User: What chemical problem does this site on the hydrogenase maturation factor HypA, from Thermodesulfobacteriota, pose for an antibody Fv?
Target: MHEMSLVQNLFEQLRDLAKENRAEKIITVTMSIGPLAGVVVDSFQFGFDVLSAEEPLCSGAELKIEIPPVTFTCTDCGFAMESTEKSLDCCQKCGELFLISSGGDDLILKQVVME
Starting design: VH: QVQLQESGPGLVKPSETLSLTCTVSGGSIRSGFYGWGWIRQPPGKGLEWIGSILFGGKTYYNPSLKSRVTISVDTSKNQFSLKMNSMTAADTAVYYCARFWLAFSLFNQRLQIESAAYWGQGTLVTVSS VL: QSALTQPPSVSGAPGQRVAISCTGSSANIGGGNDVHWYQQLPRTAPKLLIYGNSNRPSGVPDRFSGSQSGTSASLVITGLQPEDEADYFCQSWDDSLDAIVFGTGTKVTVL

Computed backbone of the complex, before any changes:
């Protein structure tokens, strides 16, 4: 599963972070999952739950997920719209179907609380 | 609520070393995914980032200041510090400490220093004989 | 040191709309790096106003909005109020410098 590999990479980063801070336990992890990142949030959450159960460092850790907005810009009139959805049907100002998207295409570790 | 407070001399002689300390209260300097950094503002001028120290001790410095700046952390005192050598009149400024959010992109495997939501009140450092 | 370019000043009457541009390069804003905005009232520390291009921290009125396109960003203040008279700075990460860069600053005057 694609999300499982991403969670494994996250856990590598968490282990390195904990080592550098001499922490024994991860309490909270906050991820930003862009709507256009190609990541299924429920699958990512599931992968986190599975791998955290096997990792003493992350046992009981809470995963918080943020969904940043995407900016959609109308190709005809230039009107800019923000949404947390993967797409918009059309420009809300002029009805144009072709929109250019920007942002919301990454998977970012934003916050870690550890002890 | 995390609070930051700068301390150090308000007056430094030319060619000497500035030493400032930022004391963190309401939270632990060890407990998160943050950058701890220094920003300065000459009177009537804009903001200039000096540098930041991240988890694990990695430092990032403004390239124009890097040769004379050291930022360090003392976790036992919940403090981080700025040392700046060879001070001149051009270094007269208000110095702020701040806590920066970080972002690590898993796709790009890159770390960036983001916004600072918590700032100290600032301390004026004058360089004068 | 490279800075993000902002107009030195903008002004407007109470209730009007003002916009502040922040122009960078492919190494910072144009590289997909987020833009943050700070408000600095006279003789105070800067206060985070907008983060991640368009997000408002708790307590920031919705008349403040941010956007990013290409190598530039914009802060818009609608319904301008007397208390909005301040200096405004943008910020981004610069990939080529491995450094934070601030904008040159914009003084907003309420007429």
């Amino acid at each position: 599963m694609h999300e499982m590999s991403l969670v494994q990479n996250l856990f590598e980063q968490l282990r390195d972070l904990a080592k550098e801070n001499r922490a024994e336990k991860i309490i909270t992890v906050t991820m930003s999952i862009g709507p256009l990142a190609g990541v299924v949030v429920d699958s990512f959450q599931f992968g986190f739950d599975v791998l955290s159960a096997e990792e003493p460092l992350c046992s009981g850790a809470e995963l918080k997920i943020e969904i940043p907005p995407v900016t959609f810009t109308c190709t005809d009139c230039g009107f800019a719209m923000e949404s947390t959805e993967k797409s918009l049907d059309c420009c809300q100002k002029c009805g144009e179907l072709f929109l250019i998207s920007s942002g919301g295409d990454d998977l970012i570790l934003k916050q870690v609380v550890m002890e | 609520q995390v609070q930051l407070q700068e301390s150090g001399p308000g007056l430094v002689k030319p060619s000497e070393t500035l030493s400032l300390t930022c004391t963190v209260s309401g939270g632990s300097i060890r407990s998160g995914f943050y950058g701890w950094g220094w920003i300065r503002q000459p009177p009537g001028k804009g903001l200039e980032w000096i540098g930041s120290i991240l988890f694990g001790g990695k430092t990032y410095y403004n390239p124009s200041l890097k040769s004379r700046v050291t930022i360090s952390v003392d976790t036992s005192k919940n403090q981080f510090s700025l040392k700046m050598n060879s001070m001149t009149a051009a270094d007269t400024a208000v110095y702020y400490c701040a806590r920066f959010w970080l972002a690590f992109s898993l796709f790009n495997q890159r770390l960036q220093i983001e916004s600072a939501a918590y700032w100290g009140q600032g301390t004026l450092v004058t360089v004068s004989s | 040191q490279s800075a993000l370019t902002q107009p030195p000043s903008v002004s407007g009457a109470p209730g009007q709309r003002v916009a502040i541009s922040c122009t960078g390069s492919s190494a910072n804003i144009g590289g997909g790096n987020d833009v943050h905005w700070y408000q600095q009232l006279p003789r105070t520390a800067p206060k985070l106003l907008i983060y991640g291009n368009s997000n408002r921290p708790s307590g920031v009125p919705d008349r403040f909005s941010g956007s990013q396109s290409g190598t530039s960003a914009s802060l818009v203040i609608t319904g301008l109020q007397p208390e909005d008279e301040a200096d405004y700075f943008c910020q981004s990460w610069d990939d080529s410098l491995d450094a934070i860069v601030f904008g040159t600053g914009t003084k907003v005057t309420v007429l």

Expert: Hydrophobic side chains on helices and strands lie among charged ones, so a binder must cover greasy surface while accommodating charges and exposed backbone. The structures are computed, and every effect on binding comes from a calculated interface score, not an experiment.

Numbering is sequential along each chain. Each design is compared with the parent sequence, which changes only when a design outranks it.

User: What does VH R30Q->style substitution in CDR-H1 do, specifically VH R30->Q + F33->P?

Expert: It scores far below the parent sequence and has no reliable pose. VH R30 only grazes target N21 and R22, but VH F33 packs against target L17 and L109 through V112, with a backbone hydrogen bond to V112. Proline lacks both the aromatic ring and a backbone NH, making it the likelier culprit.

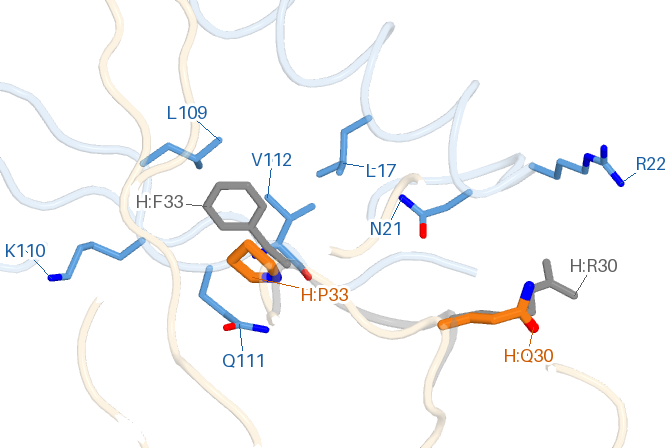
VH R30->Q + F33->P is overlaid on the earlier pose near target L17, N21 and V112, with old side chains gray, new ones orange and target residues blue. These views use one predicted model apiece and draw its polar contacts as dashes; only those that persist from model to model count as bonds in the text.

User: And VH L106->R + N108->L, in CDR-H3?

Expert: The predicted effect is strongly negative, with no dependable pose. VH L106 nestles against target L10, M31 and L107, while VH N108 merely brushes target D106. Burying arginine's charge in that hydrophobic patch is probably costly.

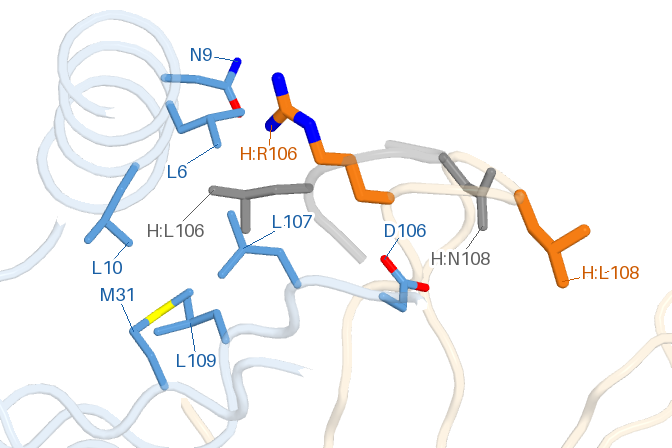
VH L106->R + N108->L is overlaid on the earlier pose near target L10, M31 and D106.

User: What about VH F104->G + S105->G in the same loop?

Expert: This is predicted to bind far worse, and its placement is uncertain. VH F104 rests on target Q13 and bonds backbone to backbone with target L109, while VH S105 hydrogen-bonds to target D106. Two glycines remove both side chains and may loosen the loop.

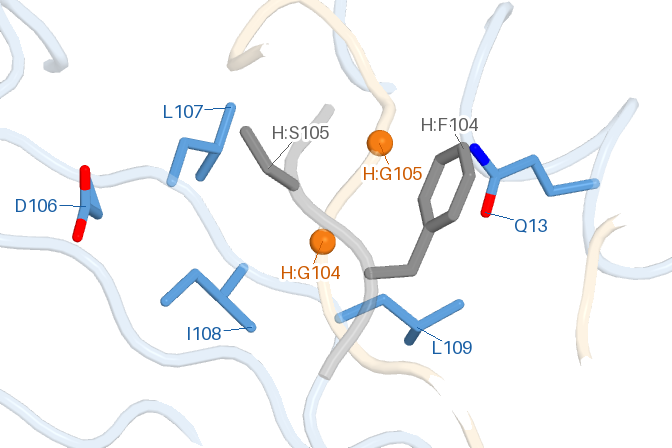
VH F104->G + S105->G is shown with target Q13, D106 and L109.

User: How does VH N108->R + R110->T fare, also in CDR-H3?

Expert: It ranks higher and becomes the parent sequence. Where asparagine hardly reaches target D106, VH R108 forms a salt bridge. Position 110 has no steady contact either way, so the charge pair is the plausible, though not isolated, cause.

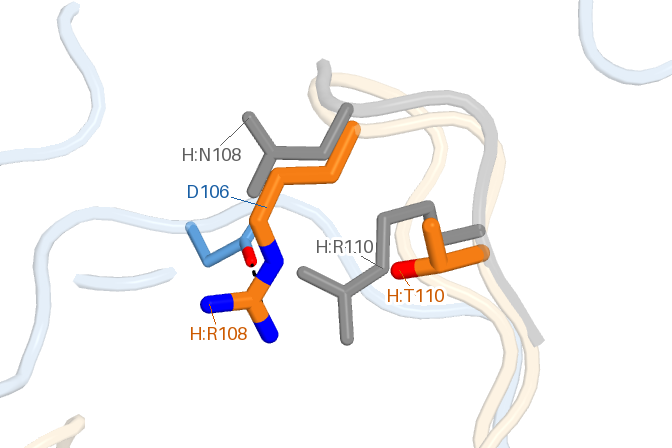
VH N108->R + R110->T is shown with target D106.

User: Next, VH L102->G + Q109->N in that loop?

Expert: It is expected to reduce affinity sharply, and no convincing pose emerges. VH L102 only skims target L109 and K110, while VH Q109 hydrogen-bonds to target N9 and Q13. The shorter amide may fall short, and glycine may destabilize the loop.

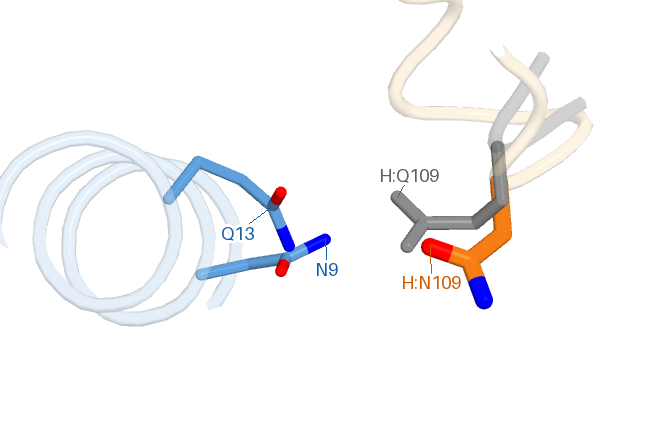
VH Q109->N is shown with target N9 and Q13.

User: What happens with VH Q112->W + VL N55->K?

Expert: The pair is predicted to bind better and is carried into the parent sequence. Neither original residue holds a steady contact. Now VH W112 in CDR-H3 lays its large ring on hydrophobic target I108, and VL K55 in CDR-L2 forms a salt bridge with target E66. Either or both could account for the gain.

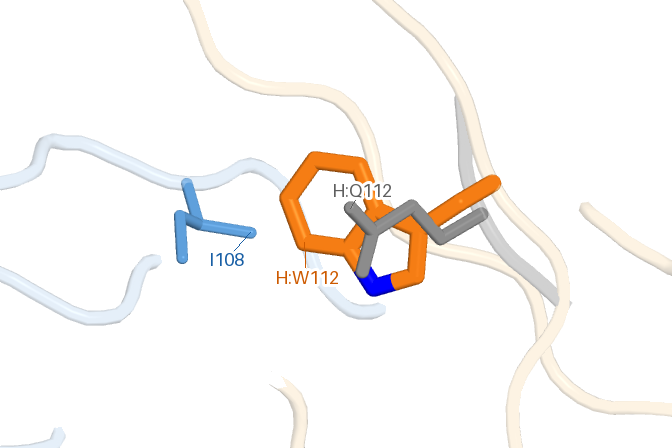
VH Q112->W is shown with target I108.

User: And VH G56->H + F104->I?

Expert: This design ranks far lower. In CDR-H2, histidine packs on target E20, which glycine scarcely meets. VH I104 keeps the backbone bond to target L109 but packs there instead of on target Q13, and VH Q109 loses its bond to target N9. Branched isoleucine may be a poor substitute for a flat ring.

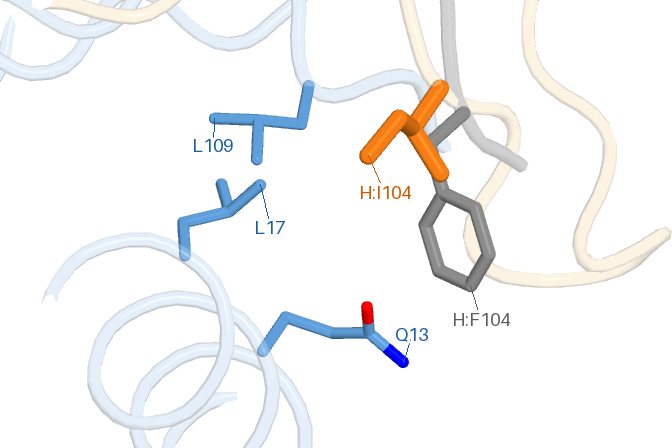
VH F104->I is shown with target Q13, L17 and L109.

User: What about VH S105->E + F107->L in CDR-H3?

Expert: The predicted effect is large and negative. Serine's hydrogen bond to target D106 gives way to a like charge beside it, and leucine keeps phenylalanine's contacts with target L6 and L107 but loses A37 and D106. Repulsion and reduced coverage apparently outweigh the glutamate's added packing and hydrogen bond, and a new salt bridge from VH R108 to target D105.

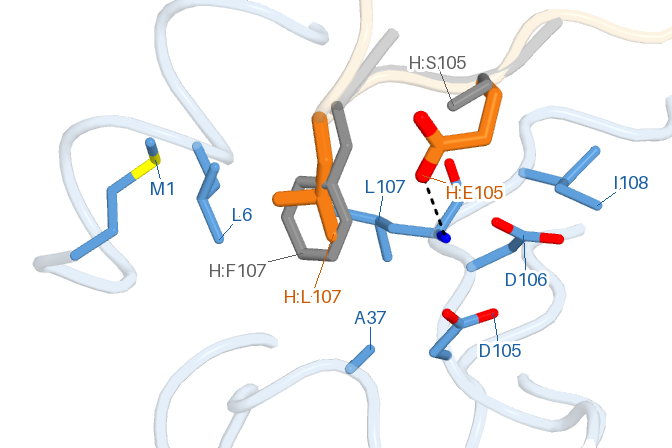
VH S105->E + F107->L is shown with target L6, A37, D106 and L107.

User: How does VH F55->T + Q109->S compare?

Expert: It scores about level, so the parent sequence stays. Threonine in CDR-H2 gives up the ring's packing on target L17 and E20, serine loses the bond to target N9, and the VL K55 salt bridge disappears. New backbone hydrogen bonds, from VH S31 to target M114 and VH F33 to target Q111, may compensate.

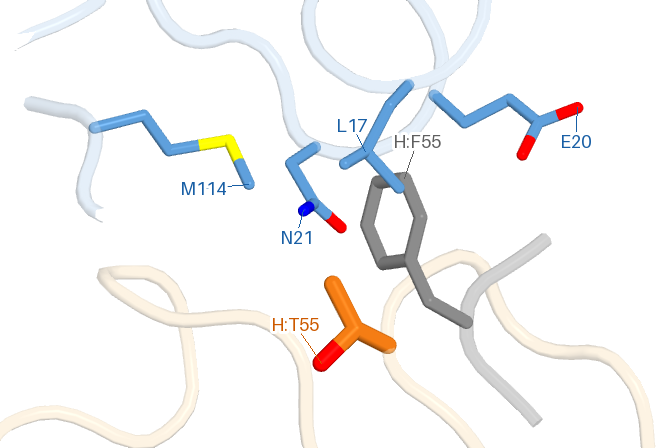
VH F55->T is shown with target L17, E20, N21 and M114.

User: And VH L102->I + L106->F?

Expert: It is predicted to bind worse. Position 102 stays marginal. VH F106 retains leucine's contacts and adds target N9, Q13 and L109, but VH F107 loses target L6 and VH Q109 loses target N9. The larger ring seems to displace its neighbors.

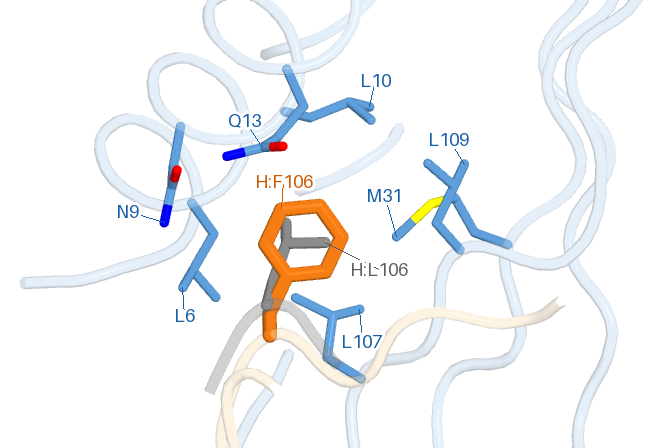
VH L106->F is shown with target N9, L10, Q13 and M31.

User: What does VH F33->A + L106->G do?

Expert: It scores far below the parent sequence, in a different pose. VH A33 leaves the patch around target L17 for target A23 and E115. VH G106 loses the hydrophobic packing, and its backbone bond moves from target L107 to K110. This suggests the original side chains help fix the binder's position.

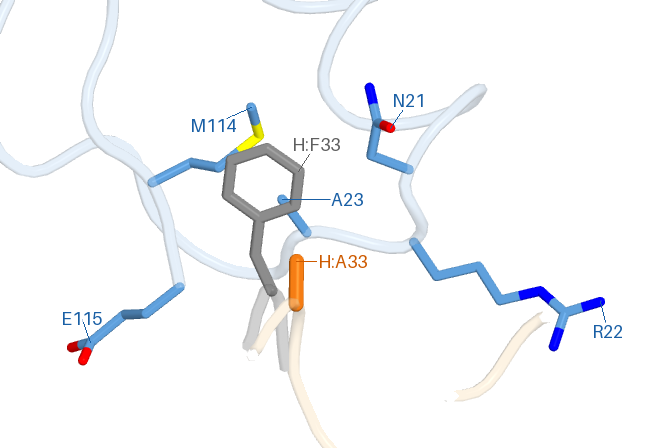
VH F33->A is shown near target A23 and E115, with the old binder overlaid on the new pose.

User: Then VH A103->M + L106->F, both in CDR-H3?

Expert: This is expected to reduce affinity greatly. Methionine packs on target I108 and K110, whereas alanine only skims I108 and L109. VH F106 again spreads to target N9, Q13 and L109, VH Q109 loses its bond, and VL K55 nears the like-charged target K110. Crowding may cancel the value of the extra contacts.

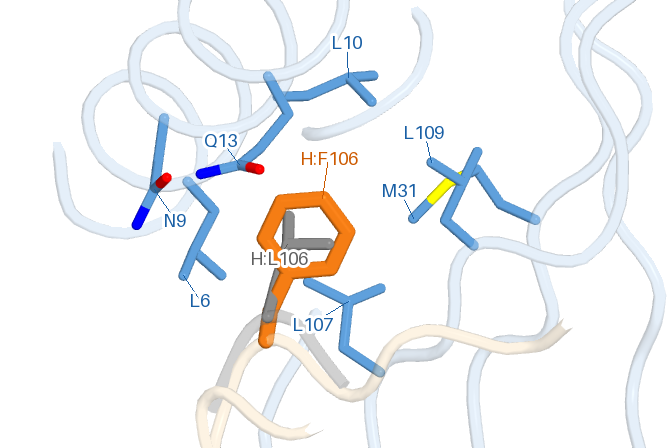
VH L106->F is shown with target L10, M31, L107 and L109.

User: What about VH F55->Y + W101->D?

Expert: The predicted effect is positive, and both mutations join the parent sequence. Tyrosine keeps the ring's packing on target L17 and E20, and VH R30 now packs on target N21. In CDR-H3, aspartate gives up tryptophan's contact with target Q111 and makes no steady one. These contacts do not clearly explain the gain.

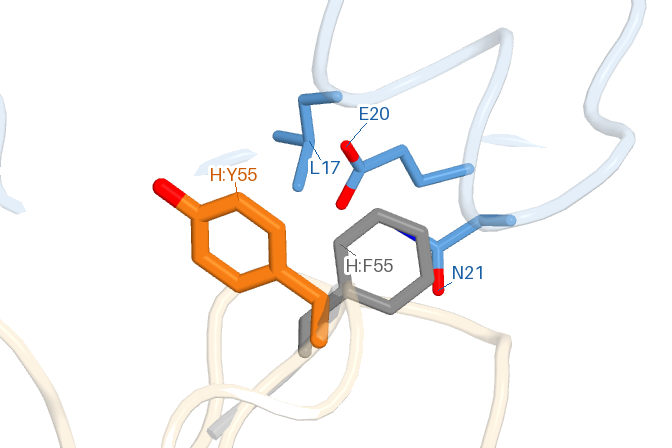
VH F55->Y is shown with target L17, E20 and N21.

User: And VH G56->K + F104->N?

Expert: It ranks far lower, without a trustworthy pose. Lysine might seem suited to nearby target E20, but it replaces a glycine whose flexibility CDR-H2 may need. Asparagine also removes the ring that covers target Q13.

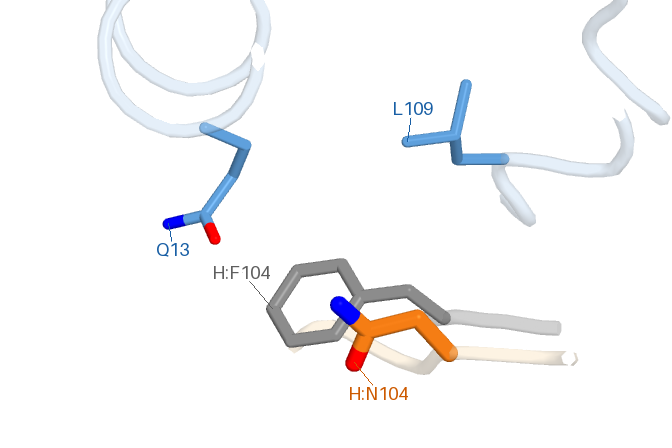
VH F104->N is overlaid on the earlier pose near target Q13 and L109.

User: How does VH G56->R + S105->D do?

Expert: Predicted binding is far worse, and the pose is unresolved. Aspartate would put a negative charge where serine hydrogen-bonds to target D106, and arginine adds bulk beside target E20. Either could be responsible.

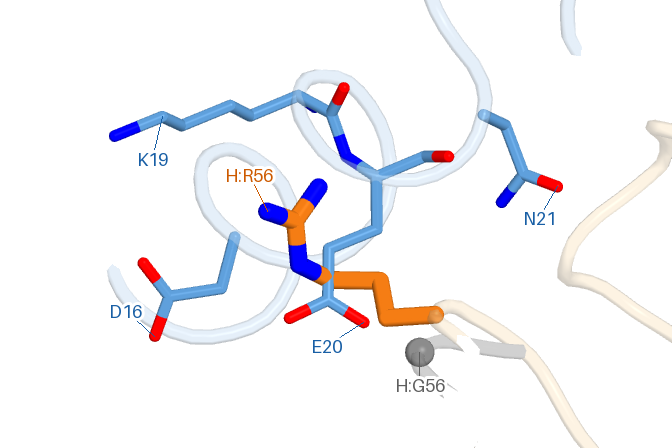
VH G56->R is overlaid on the earlier pose near target D16, K19, E20 and N21.

User: What about VH Q109->N + W112->Y?

Expert: It scores below the parent sequence. Asparagine loses the hydrogen bond to target N9 and only grazes Q13, while tyrosine loses tryptophan's packing on target I108. Both smaller side chains appear to lack reach.

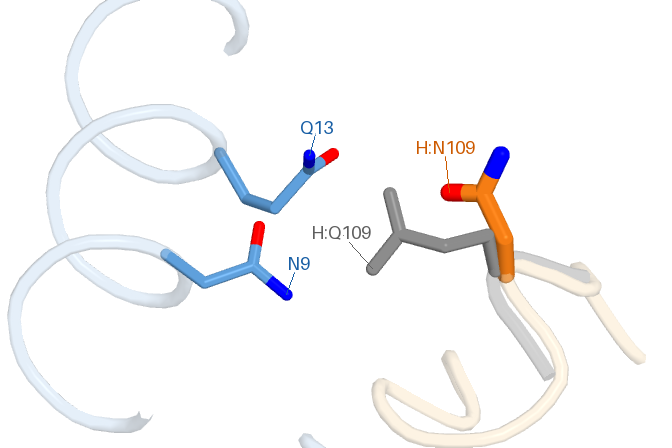
VH Q109->N is shown with target N9 and Q13.

User: Which design is best overall, and what does this target want?

Expert: The best carries VH F55->Y + W101->D + N108->R + R110->T + Q112->W and VL N55->K. It is predicted to bind far better than the start, with a confidently modelled interface.
Final design: VH: QVQLQESGPGLVKPSETLSLTCTVSGGSIRSGFYGWGWIRQPPGKGLEWIGSILYGGKTYYNPSLKSRVTISVDTSKNQFSLKMNSMTAADTAVYYCARFDLAFSLFRQTLWIESAAYWGQGTLVTVSS VL: QSALTQPPSVSGAPGQRVAISCTGSSANIGGGNDVHWYQQLPRTAPKLLIYGNSKRPSGVPDRFSGSQSGTSASLVITGLQPEDEADYFCQSWDDSLDAIVFGTGTKVTVL

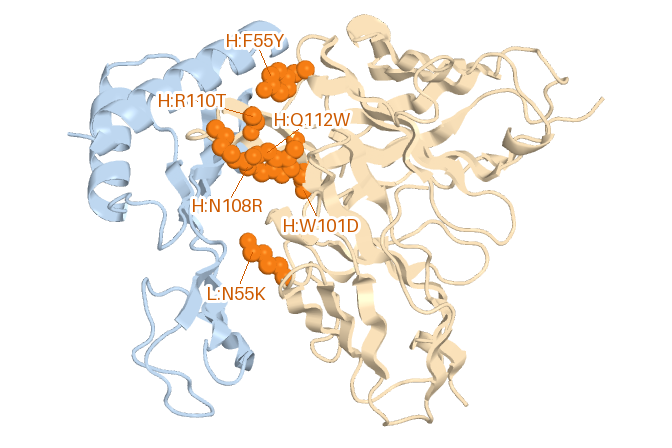
The final complex shows the target in pale blue, the binder in pale orange and the changed side chains as orange spheres.

The mutations came in pairs, so individual preferences remain inferences. The predictions favor a hydrophobic core: VH F33 on target L17 and V112, VH F104 on target Q13, leucine at VH 106 against target L10 and M31, and VH F107 over target L6, A37 and V39. Backbone bonds from VH 104 and 106 to the target's L109 and L107 strand underpin it.

Around that core, they favor tryptophan at VH 112 on target I108, and a small, neutral serine at VH 105 beside target D106. Complementary charges complete the interface: VH R108 with target D106, VL K55 with target E66, and VH E114 and VL D34 with target K110. The best design has VH Y55 and Q109, though replacing both positions with small polar residues is tolerated in an earlier parent sequence.

The predictions argue against shrinking the core aromatics, charge or a size change at VH 106, acids at VH 105, and asparagine at VH 109. Bulk at VH 56 is also suspect, though it always accompanies another disruptive mutation.